# Mutating a minibinder against homoserine dehydrogenase

The target is the NAD binding domain protein of homoserine dehydrogenase from Betaproteobacteria.

Target sequence: MMKPVNIGILGLGTVGRGTAEVLRANAAEISRRLGRAVNVFMVSTRDEAKARAACPPETLITTDPFEVVRHPEVDIVVEVFGGTEAAKELVLEAIRHGKHVVTANKKLLAEYGSEVFALAEEKT

Starting binder: PPSIPIRLEEILLEILLERYGDDPEIRRAAESGLRRLRDPRYRAARRRVGIAPPAEVLEEIDRKRRQ

Predicted complex (target, then binder):
């Protein structure tokens, strides 16, 4: 069987939990259309205890978002961290490590989008 | 064929439209996301960077889950 697609989520606030819920609630249909399973492999959060209670035991939890973007097993990074400078650094680092990045951060894209897309294009 | 991450992004937007599209905000965001994902001018950069639905949409999904 093919390897799962591993997702790393930066932030487990309401946006991050919404992301995880769509993936969980639709896991079978996503797998059917994609031809591969999709796992929430790793999350970064400020509240480890709350995340541990909310996540399956196999999900890795860290307080350091750079651990997520650098992890060799993470394929896709979902940036729902917020802010601008810190989020930009995380997105650029993820791209440098060959990750596909999905972001919900409109302010990041407005302020640093040119830089982000330039690096993304270079790495293709 | 699109890369696995781009295909996954497409599938998620389609599911949002199909399963959550009765909410006009979610429908609009999913339709906008699909148009952007399919825009040829976006194709090279798109291989590494996607744009998620707006935060308000993802927050709404979380709120609906809790009810």
């Amino acid at each position: 069987m093919m390897k799962p697609v591993n997702i790393g989520i930066l932030g487990l606030g309401t946006v991050g939990r919404g992301t995880a819920e769509v993936l969980r609630a639709n896991a079978a249909e996503i797998s059917r259309r994609l031809g591969r399973a999709v796992n929430v492999f790793m999350v970064s959060t400020r509240d480890e205890a709350k995340a541990r209670a909310a996540c399956p035991p196999e999900t890795l939890i860290t307080t350091d978002p750079f651990e997520v973007v650098r992890h060799p097993e993470v394929d896709i990074v979902v940036e729902v961290f917020g802010g601008t400078e810190a989020a930009k650094e995380l997105v650029l680092e993820a791209i440098r490590h060959g990750k596909h990045v999905v972001t919900a951060n409109k302010k990041l894209l407005a302020e640093y989008g040119s830089e982000v897309f330039a690096l993304a294009e270079e790495k293709t | 064929p699109p890369s696995i991450p781009i295909r996954l992004e497409e599938i998620l937007l389609e599911i949002l439209l199909e399963r959550y599209g009765d909410d006009p905000e979610i429908r609009r965001a999913a339709e906008s996301g699909l148009r952007r994902l399919r825009d040829p001018r976006y194709r090279a950069a798109r291989r590494r960077v996607g744009i998620a639905p707006p935060a308000e949409v993802l927050e709404e999904i979380d709120r609906k889950r809790r009810q």

All structures and binding effects described here are computed predictions, and none has been measured.

## Mutant 1

What happens to binding with Glu9 to Asn and Tyr20 to Ile?

Result: It likely goes down, so the starting binder remains the running best.

Both sit in the binder's first helix. Tyr20 hydrogen bonds to the target's Asn26, which isoleucine's hydrocarbon side chain cannot do, and Ile20 finds no other partner. Position 9 merely shifts from brushing the target's His100 to brushing Val102. The binder's Leu8 also loses hold of the target's Leu34 and Val38, so the missing bond may be only part of the cost.

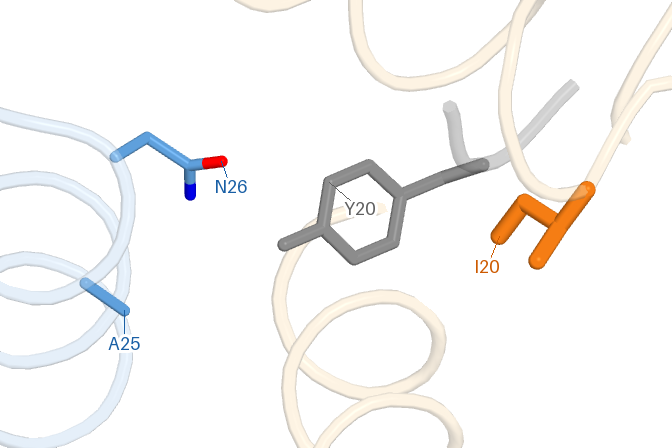
Tyr20 to Ile beside the target's Ala25 and Asn26, with the old side chain gray, the new one orange and target residues blue. These views use one predicted model apiece and draw its polar contacts as dashes; the text counts only contacts that most of the models share.

## Mutant 2

Is the mutant with Ile15 to Tyr, Arg46 to Ala and Val49 to Trp a stronger binder?

Result: No, it is predicted to be weaker.

In the first helix, Tyr15 keeps the target's Asn26 and trades Glu29 for Val22 and Ile30. Ala46, in a loop, gives up a faint contact with the target's His100. On the binder's strand, Val49 lies against the target's Val116 and Phe117, while Trp49 reaches only Phe117. The binder shifts, perhaps to accommodate the larger rings, and its Glu18 loses a salt bridge to the target's Arg33.

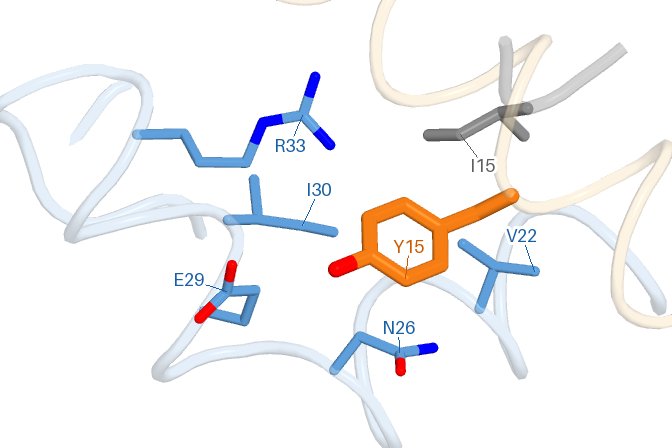
Ile15 to Tyr near the target's Val22, Asn26, Glu29, Ile30 and Arg33, with the old binder laid onto the new pose.

## Mutant 3

In which direction do Ala29 to Leu and Gly50 to Ala push binding?

Result: Upward, by prediction. Both mutations enter the running best.

Position 29, in the second helix, stays clear of the target. Position 50 keeps its backbone hydrogen bonds to Val101 and Thr103 on a target strand, and the binder's neighbouring Val49 gains contact with Val101. Alanine is less flexible than glycine and may steady this strand pairing, though Leu29 could also help from within the binder.

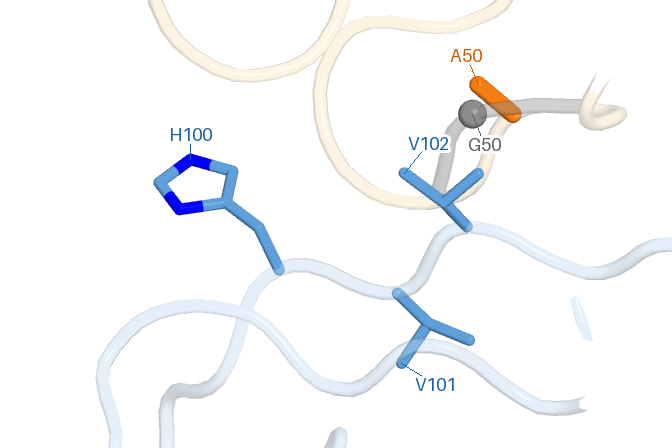
Gly50 to Ala alongside the target's His100, Val101 and Val102.

## Mutant 4

What happens to binding with Leu8 to Phe, Ile11 to Phe and Leu16 to Tyr?

Result: It likely drops sharply, and the running best stands.

All three lie in the first helix. In the running best, Leu8 rests against the target's Val38, Ile11 nestles among Ile30, Arg33 and Leu34, and Leu16 grazes Val22. The mutant cannot be placed reliably on the target. Three rigid rings may be too much for a surface that accommodates branched aliphatic side chains.

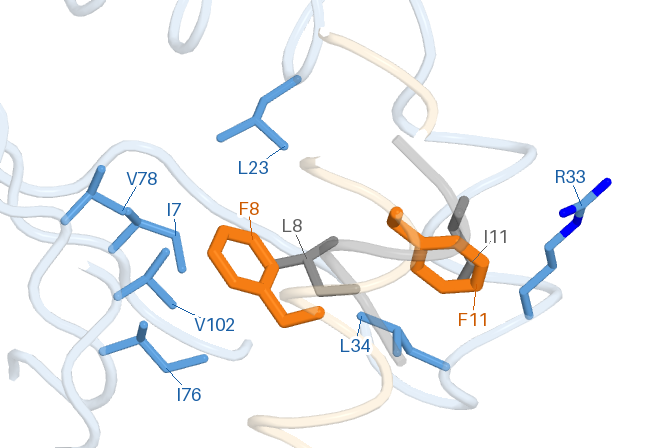
Leu8 to Phe and Ile11 to Phe among the target's Ile7, Leu23, Arg33, Leu34, Ile76, Val78 and Val102.

## Mutant 5

Do Leu8 to Asn and Arg47 to Lys make a stronger binder?

Result: No, the prediction is for a far weaker one.

Again no dependable bound structure emerges. Lys47 preserves the charge of a loop residue that only skims the target's His100. Asn8 is the likelier culprit, since it puts a polar amide where leucine meets the target's greasy Val38.

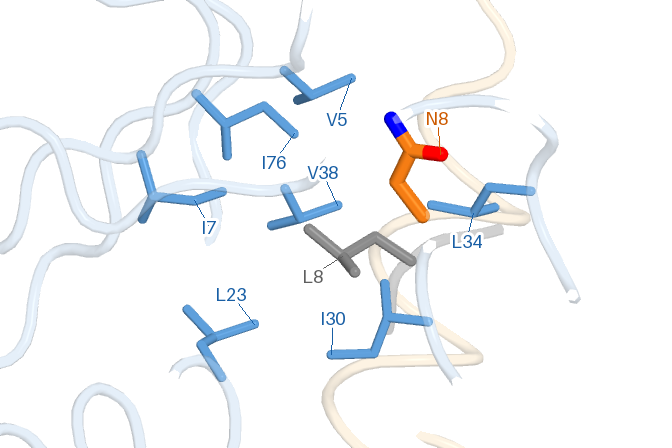
Leu8 to Asn amid the target's Val5, Ile7, Leu23, Ile30, Leu34, Val38 and Ile76.

## Mutant 6

In which direction do Arg7 to Glu and Arg47 to Met push binding?

Result: Downward, according to the prediction.

In the first helix, Glu7 leans on the target's Leu34 just as arginine does. Met47 swaps a glancing contact with the target's His100 for a seat against Phe117, which looks like a reasonable hydrophobic match. The binder sheds two positive charges, but the contacts do not explain the decline.

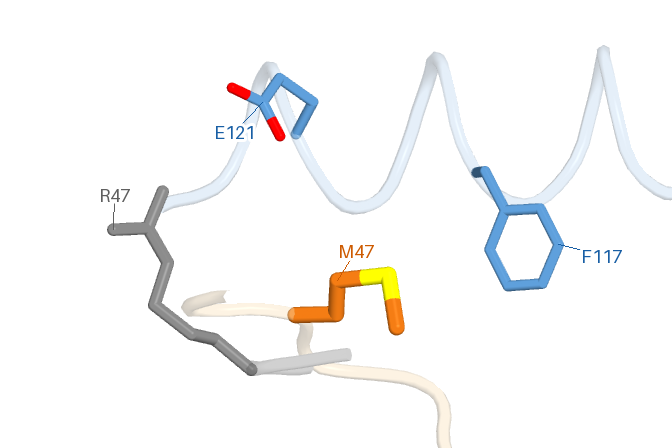
Arg47 to Met near the target's Phe117 and Glu121.

## Mutant 7

What happens to binding with Ala44 to Arg, Ile61 to Val and Lys64 to Arg?

Result: It likely falls a long way.

Position 44 is in the third helix and the others are in the fourth, and none holds onto the target before or after. Elsewhere, the binder's Ala55 leaves the target's Val15 while its Leu12 gains Leu23. That hardly accounts for so large a drop, which may instead reflect the binder's own fold.

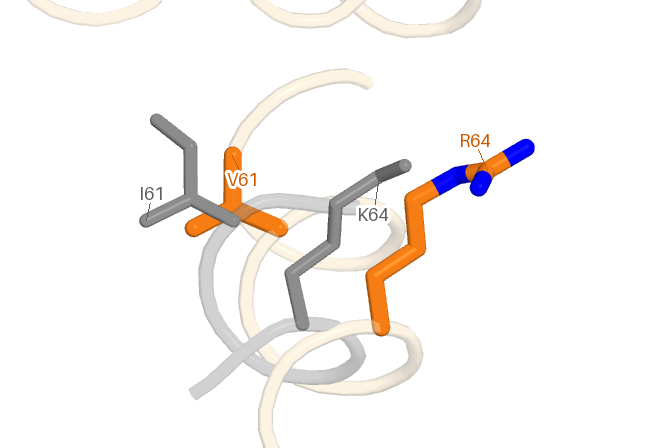
Ile61 to Val and Lys64 to Arg, with no target residue close enough to draw.

## Mutant 8

Is the mutant with Glu18 to Tyr and Arg47 to Met a stronger binder?

Result: No, it is predicted to be much weaker.

Glu18, in the first helix, forms a salt bridge with the target's Arg33, whereas neutral Tyr18 makes no lasting contact. Met47 again settles against the target's Phe117. Mutant 6 shares that methionine and suffers less, which suggests that the broken salt bridge matters.

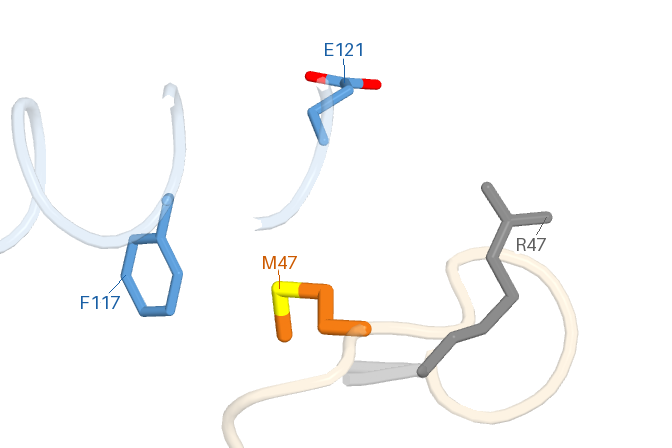
Arg47 to Met with the target's Phe117 and Glu121.

## Mutant 9

Which way do Ile11 to Leu and Ala52 to Val push binding?

Result: Steeply downward, in the prediction.

Leu11 keeps the target's Arg33 and Leu34 but misses Ile30, so even an isomer fits differently here. Just past the binder's strand, Val52 retains the backbone bond to the target's Thr103 and contact with Ala104, and adds side-chain contact with Val102 and Thr103. Meanwhile the binder's Val49 slips off the target's Val101. The extra bulk may disturb the strand, but the two mutations cannot be separated.

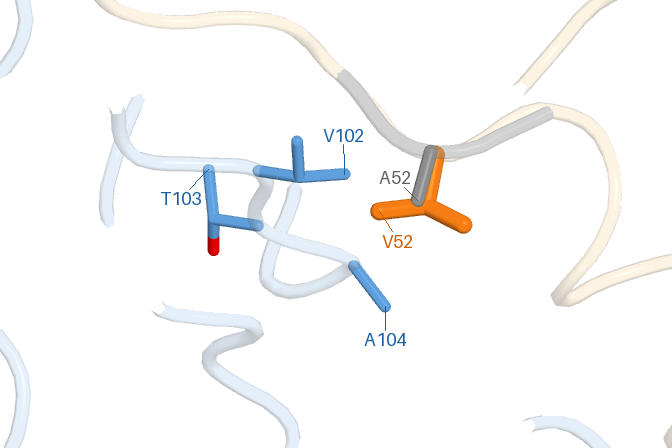
Ala52 to Val beside the target's Val102, Thr103 and Ala104.

## Mutant 10

What happens to binding with Leu12 to Met and Arg46 to His?

Result: It likely goes up, and both mutations join the running best.

From the first helix, Leu12 only just reaches the target's Val22, Leu23 and Ile30. Met12 sits firmly against Thr19, Val22 and Leu23, so its longer, flexible side chain plausibly fills the space better. His46 rests on the target's Phe117, as arginine does in the previous best, and may share the credit.

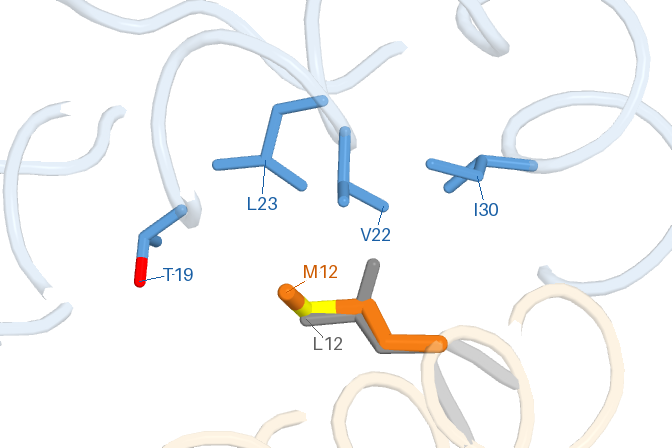
Leu12 to Met among the target's Thr19, Val22, Leu23 and Ile30.

## Mutant 11

Do Glu9 to Val, Arg47 to Lys and Arg48 to Glu make a stronger binder?

Result: No, a weaker one is expected.

Val9 keeps contact with the target's Val102, but Lys47 loses a backbone hydrogen bond to His100. Glu48 preserves the backbone pairing with the target's Val101, trading a bond to the backbone of Lys99 for one to His100. Farther away, the binder's Ile4 and Pro5 lose hydrophobic contacts, so the cost may be spread across both loop and helix.

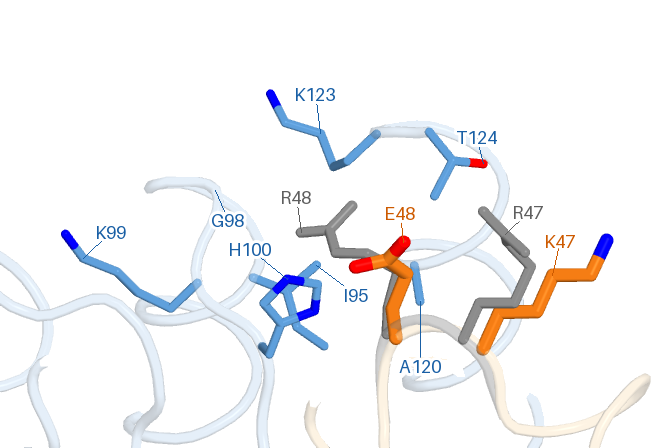
Arg48 to Glu and Arg47 to Lys near the target's Ile95, Gly98, Lys99, His100, Ala120, Lys123 and Thr124.

## Mutant 12

In which direction do Pro5 to Ala, Glu9 to Asn and His46 to Arg push binding?

Result: Downward, by prediction.

Early in the first helix, Pro5 touches the target's Ile76 and His100, while the smaller Ala5 keeps only His100. Asn9 still meets Val102. Restoring Arg46 forfeits contact with the target's Phe117 this time, and the binder's Leu8 parts from Val38. These losses of nonpolar contact could together explain the decline.

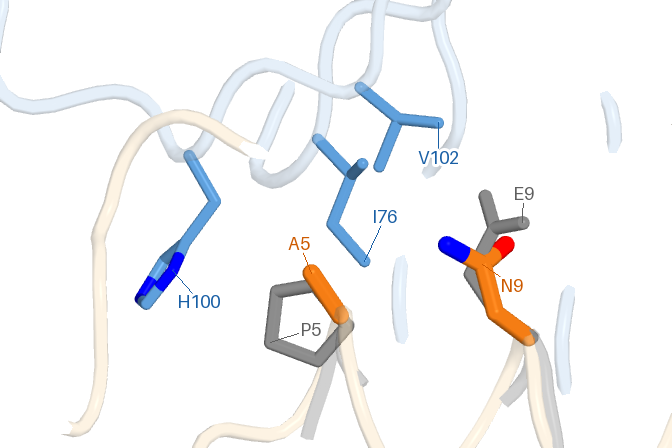
Pro5 to Ala and Glu9 to Asn by the target's Ile76, His100 and Val102.

## Mutant 13

What happens to binding with Arg19 to Lys, Ala45 to Thr and Pro53 to Ala?

Result: It likely goes up. All three are carried into the running best.

Lys19, late in the first helix, keeps arginine's hydrogen bond to the target's Asn26. Position 45, in the third helix, skims the target's Phe117 either way, and position 53, in a loop, stays off the target. No new contact accounts for the gain.

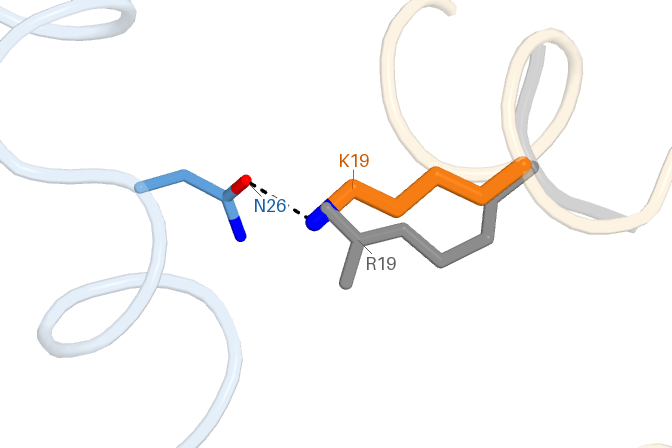
Arg19 to Lys next to the target's Asn26.

## Mutant 14

Is the mutant with Ile11 to Val, Ala50 to Trp and Glu56 to His a stronger binder?

Result: No, it is modelled as weaker.

The shorter Val11 no longer reaches the target's Leu34. Trp50 maintains the strand's backbone bonds and adds contact with the target's Val102. In the fourth helix, His56 replaces a salt bridge to the target's Lys106 with a hydrogen bond. Whatever the tryptophan offers, the combination loses ground.

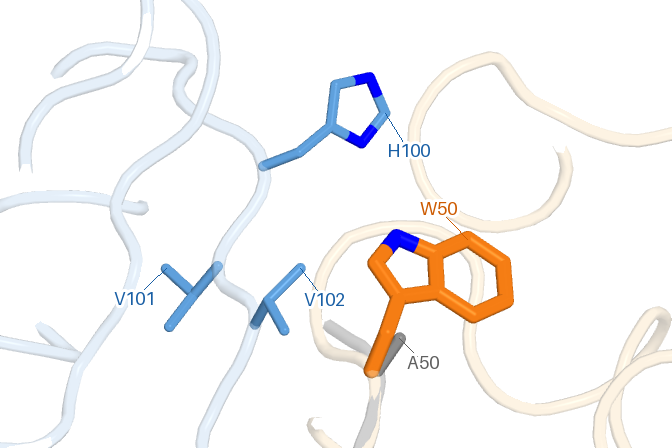
Ala50 to Trp alongside the target's His100, Val101 and Val102.

## Mutant 15

Which way do Leu8 to Trp, Glu14 to Ala and Arg47 to Asn push binding?

Result: Far downward, the prediction says.

Trp8 leaves the target's Val38 and reaches Ile7, Thr19, Leu23, Ile76, Val78 and Val102. However, Ala14 cannot form glutamate's salt bridge with the target's Arg33, and the binder's Lys19 loses its bond to Asn26. Asn47 keeps the backbone bond to the target's His100. The big ring may displace the first helix, a reminder that more contact need not mean a better fit.

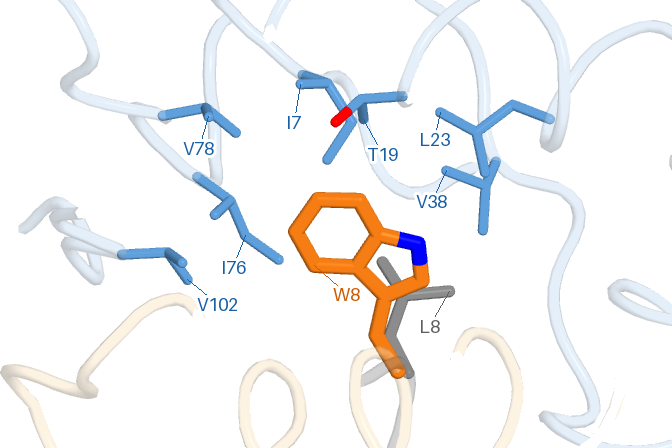
Leu8 to Trp among the target's Ile7, Thr19, Leu23, Val38, Ile76, Val78 and Val102.

## Mutant 16

What happens to binding with Arg41 to Glu and Glu56 to Pro?

Result: It likely stays put, and the running best is unchanged.

Position 41, in the third helix, is clear of the target with either charge. Pro56 gives up the salt bridge to the target's Lys106 at no evident cost. That bridge seems dispensable, unless Glu41 compensates, which also makes it a less likely cause of the decline in mutant 14.

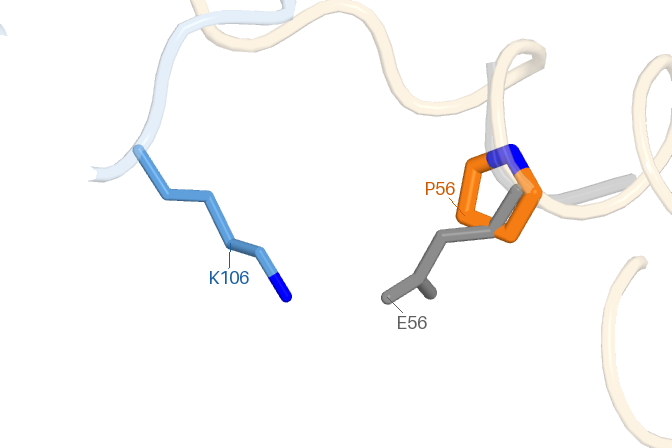
Glu56 to Pro near the target's Lys106.

## Mutant 17

Do Arg7 to Lys, Leu16 to Gln and Arg47 to Glu make a stronger binder?

Result: No, it is expected to be far weaker.

Lys7 still lies against the target's Leu34, Gln16 still grazes Val22, and Glu47 retains the backbone bond to His100. The binder's Asp62 does lose a hydrogen bond to the target's Thr14, but the contacts leave the size of the drop unexplained. A polar residue at 16 or the reversed charge at 47 could be responsible.

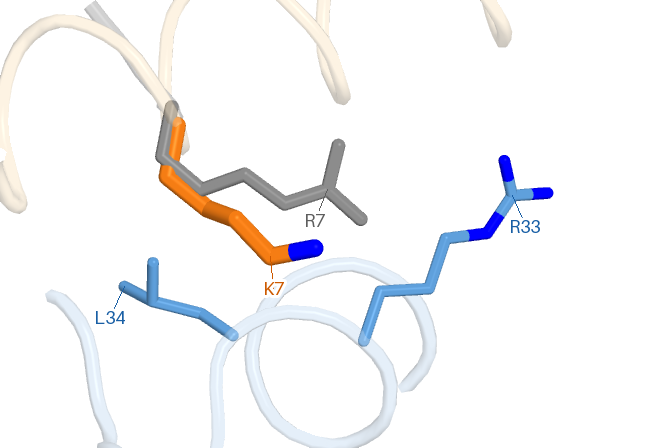
Arg7 to Lys beside the target's Arg33 and Leu34.

## Mutant 18

In which direction do Pro5 to Glu and Leu8 to Gly push binding?

Result: Sharply downward, by prediction.

Glu5 keeps the target's Ile76 and His100 but brings a negative charge close to Asp75. Gly8 has no side chain to offer the target's Val38, and glycine tends to loosen helices. The binder shifts, with its Met12 leaving the target's Thr19 and Val22 and its Glu18 parting from Arg33. Repulsion and lost packing may both contribute.

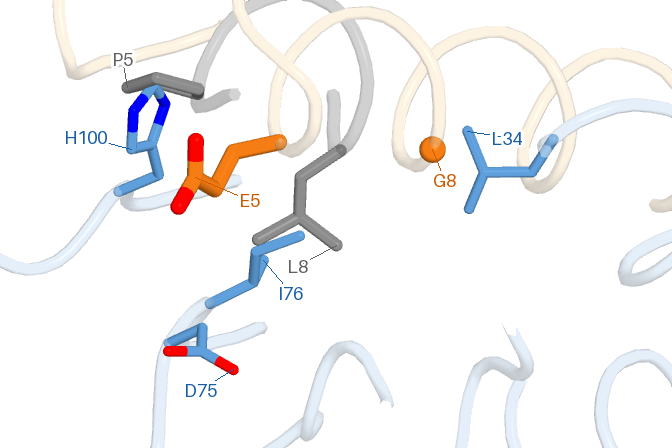
Pro5 to Glu and Leu8 to Gly near the target's Leu34, Asp75, Ile76 and His100, with the old binder laid onto the new pose.

## Mutant 19

What happens to binding with Leu8 to Arg and Met12 to Tyr?

Result: It likely plunges, so neither mutation is kept.

The prediction gives no trustworthy placement for this binder. Arg8 introduces a charge where leucine meets the target's Val38, and Tyr12 puts a stiff ring where methionine fits against Thr19, Val22 and Leu23. Either could spoil this largely hydrophobic patch.

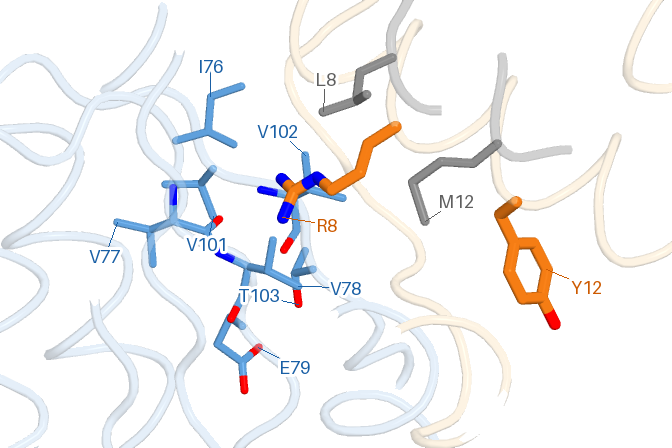
Leu8 to Arg and Met12 to Tyr, with the mutant laid onto the earlier design's pose, near the target's Ile76, Val77, Val78, Glu79, Val101, Val102 and Thr103.

## The final design

The overall best is mutant 13, which has a confidently modelled interface and is predicted to bind far better than the start. It carries Leu12 to Met, Arg19 to Lys, Ala29 to Leu, Ala45 to Thr, Arg46 to His, Gly50 to Ala and Pro53 to Ala.

Final binder: PPSIPIRLEEIMLEILLEKYGDDPEIRRLAESGLRRLRDPRYRATHRRVAIAAPAEVLEEIDRKRRQ

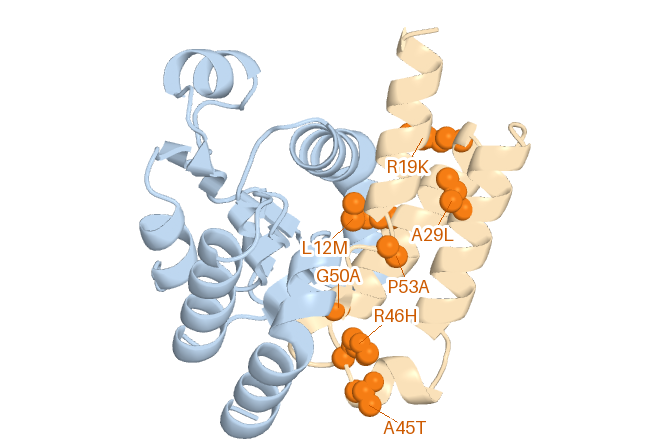
The final complex, with the target pale blue, the binder pale orange and side chains that differ from the start as orange spheres.

## What this target wants

Every mutant combines mutations, so single-position preferences are inferences. Along the binder's first helix, the predictions favor well-fitted nonpolar side chains: Pro5 against the target's Ile76 and His100, Leu8 against Val38, Ile11 against Ile30 and Leu34, Met12 against Thr19, Val22 and Leu23, and Ile15 against Asn26 and Ile30. They also favor acidic residues at binder positions 14 and 18 for the target's Arg33, and a hydrogen bond donor at 19 for Asn26.

The other favored anchor is backbone pairing of binder residues 48, 50 and 52 with the target's Val101 and Thr103. The best design keeps alanine at 50 and 52, arginine at 47 and 48, and His46 and Val49 against the target's Phe117. Its fourth helix adds contacts with the target's Thr14, Val15 and Glu21, while the salt bridge to Lys106 looks optional.

The predictions argue most consistently against replacing the binder's Leu8, since every mutant with an aromatic, polar, charged or glycine residue there fares far worse. They also discourage changing Ile11 or Arg47, crowding the first helix with rings, removing the acids that face the target's Arg33, and placing an acid beside its Asp75.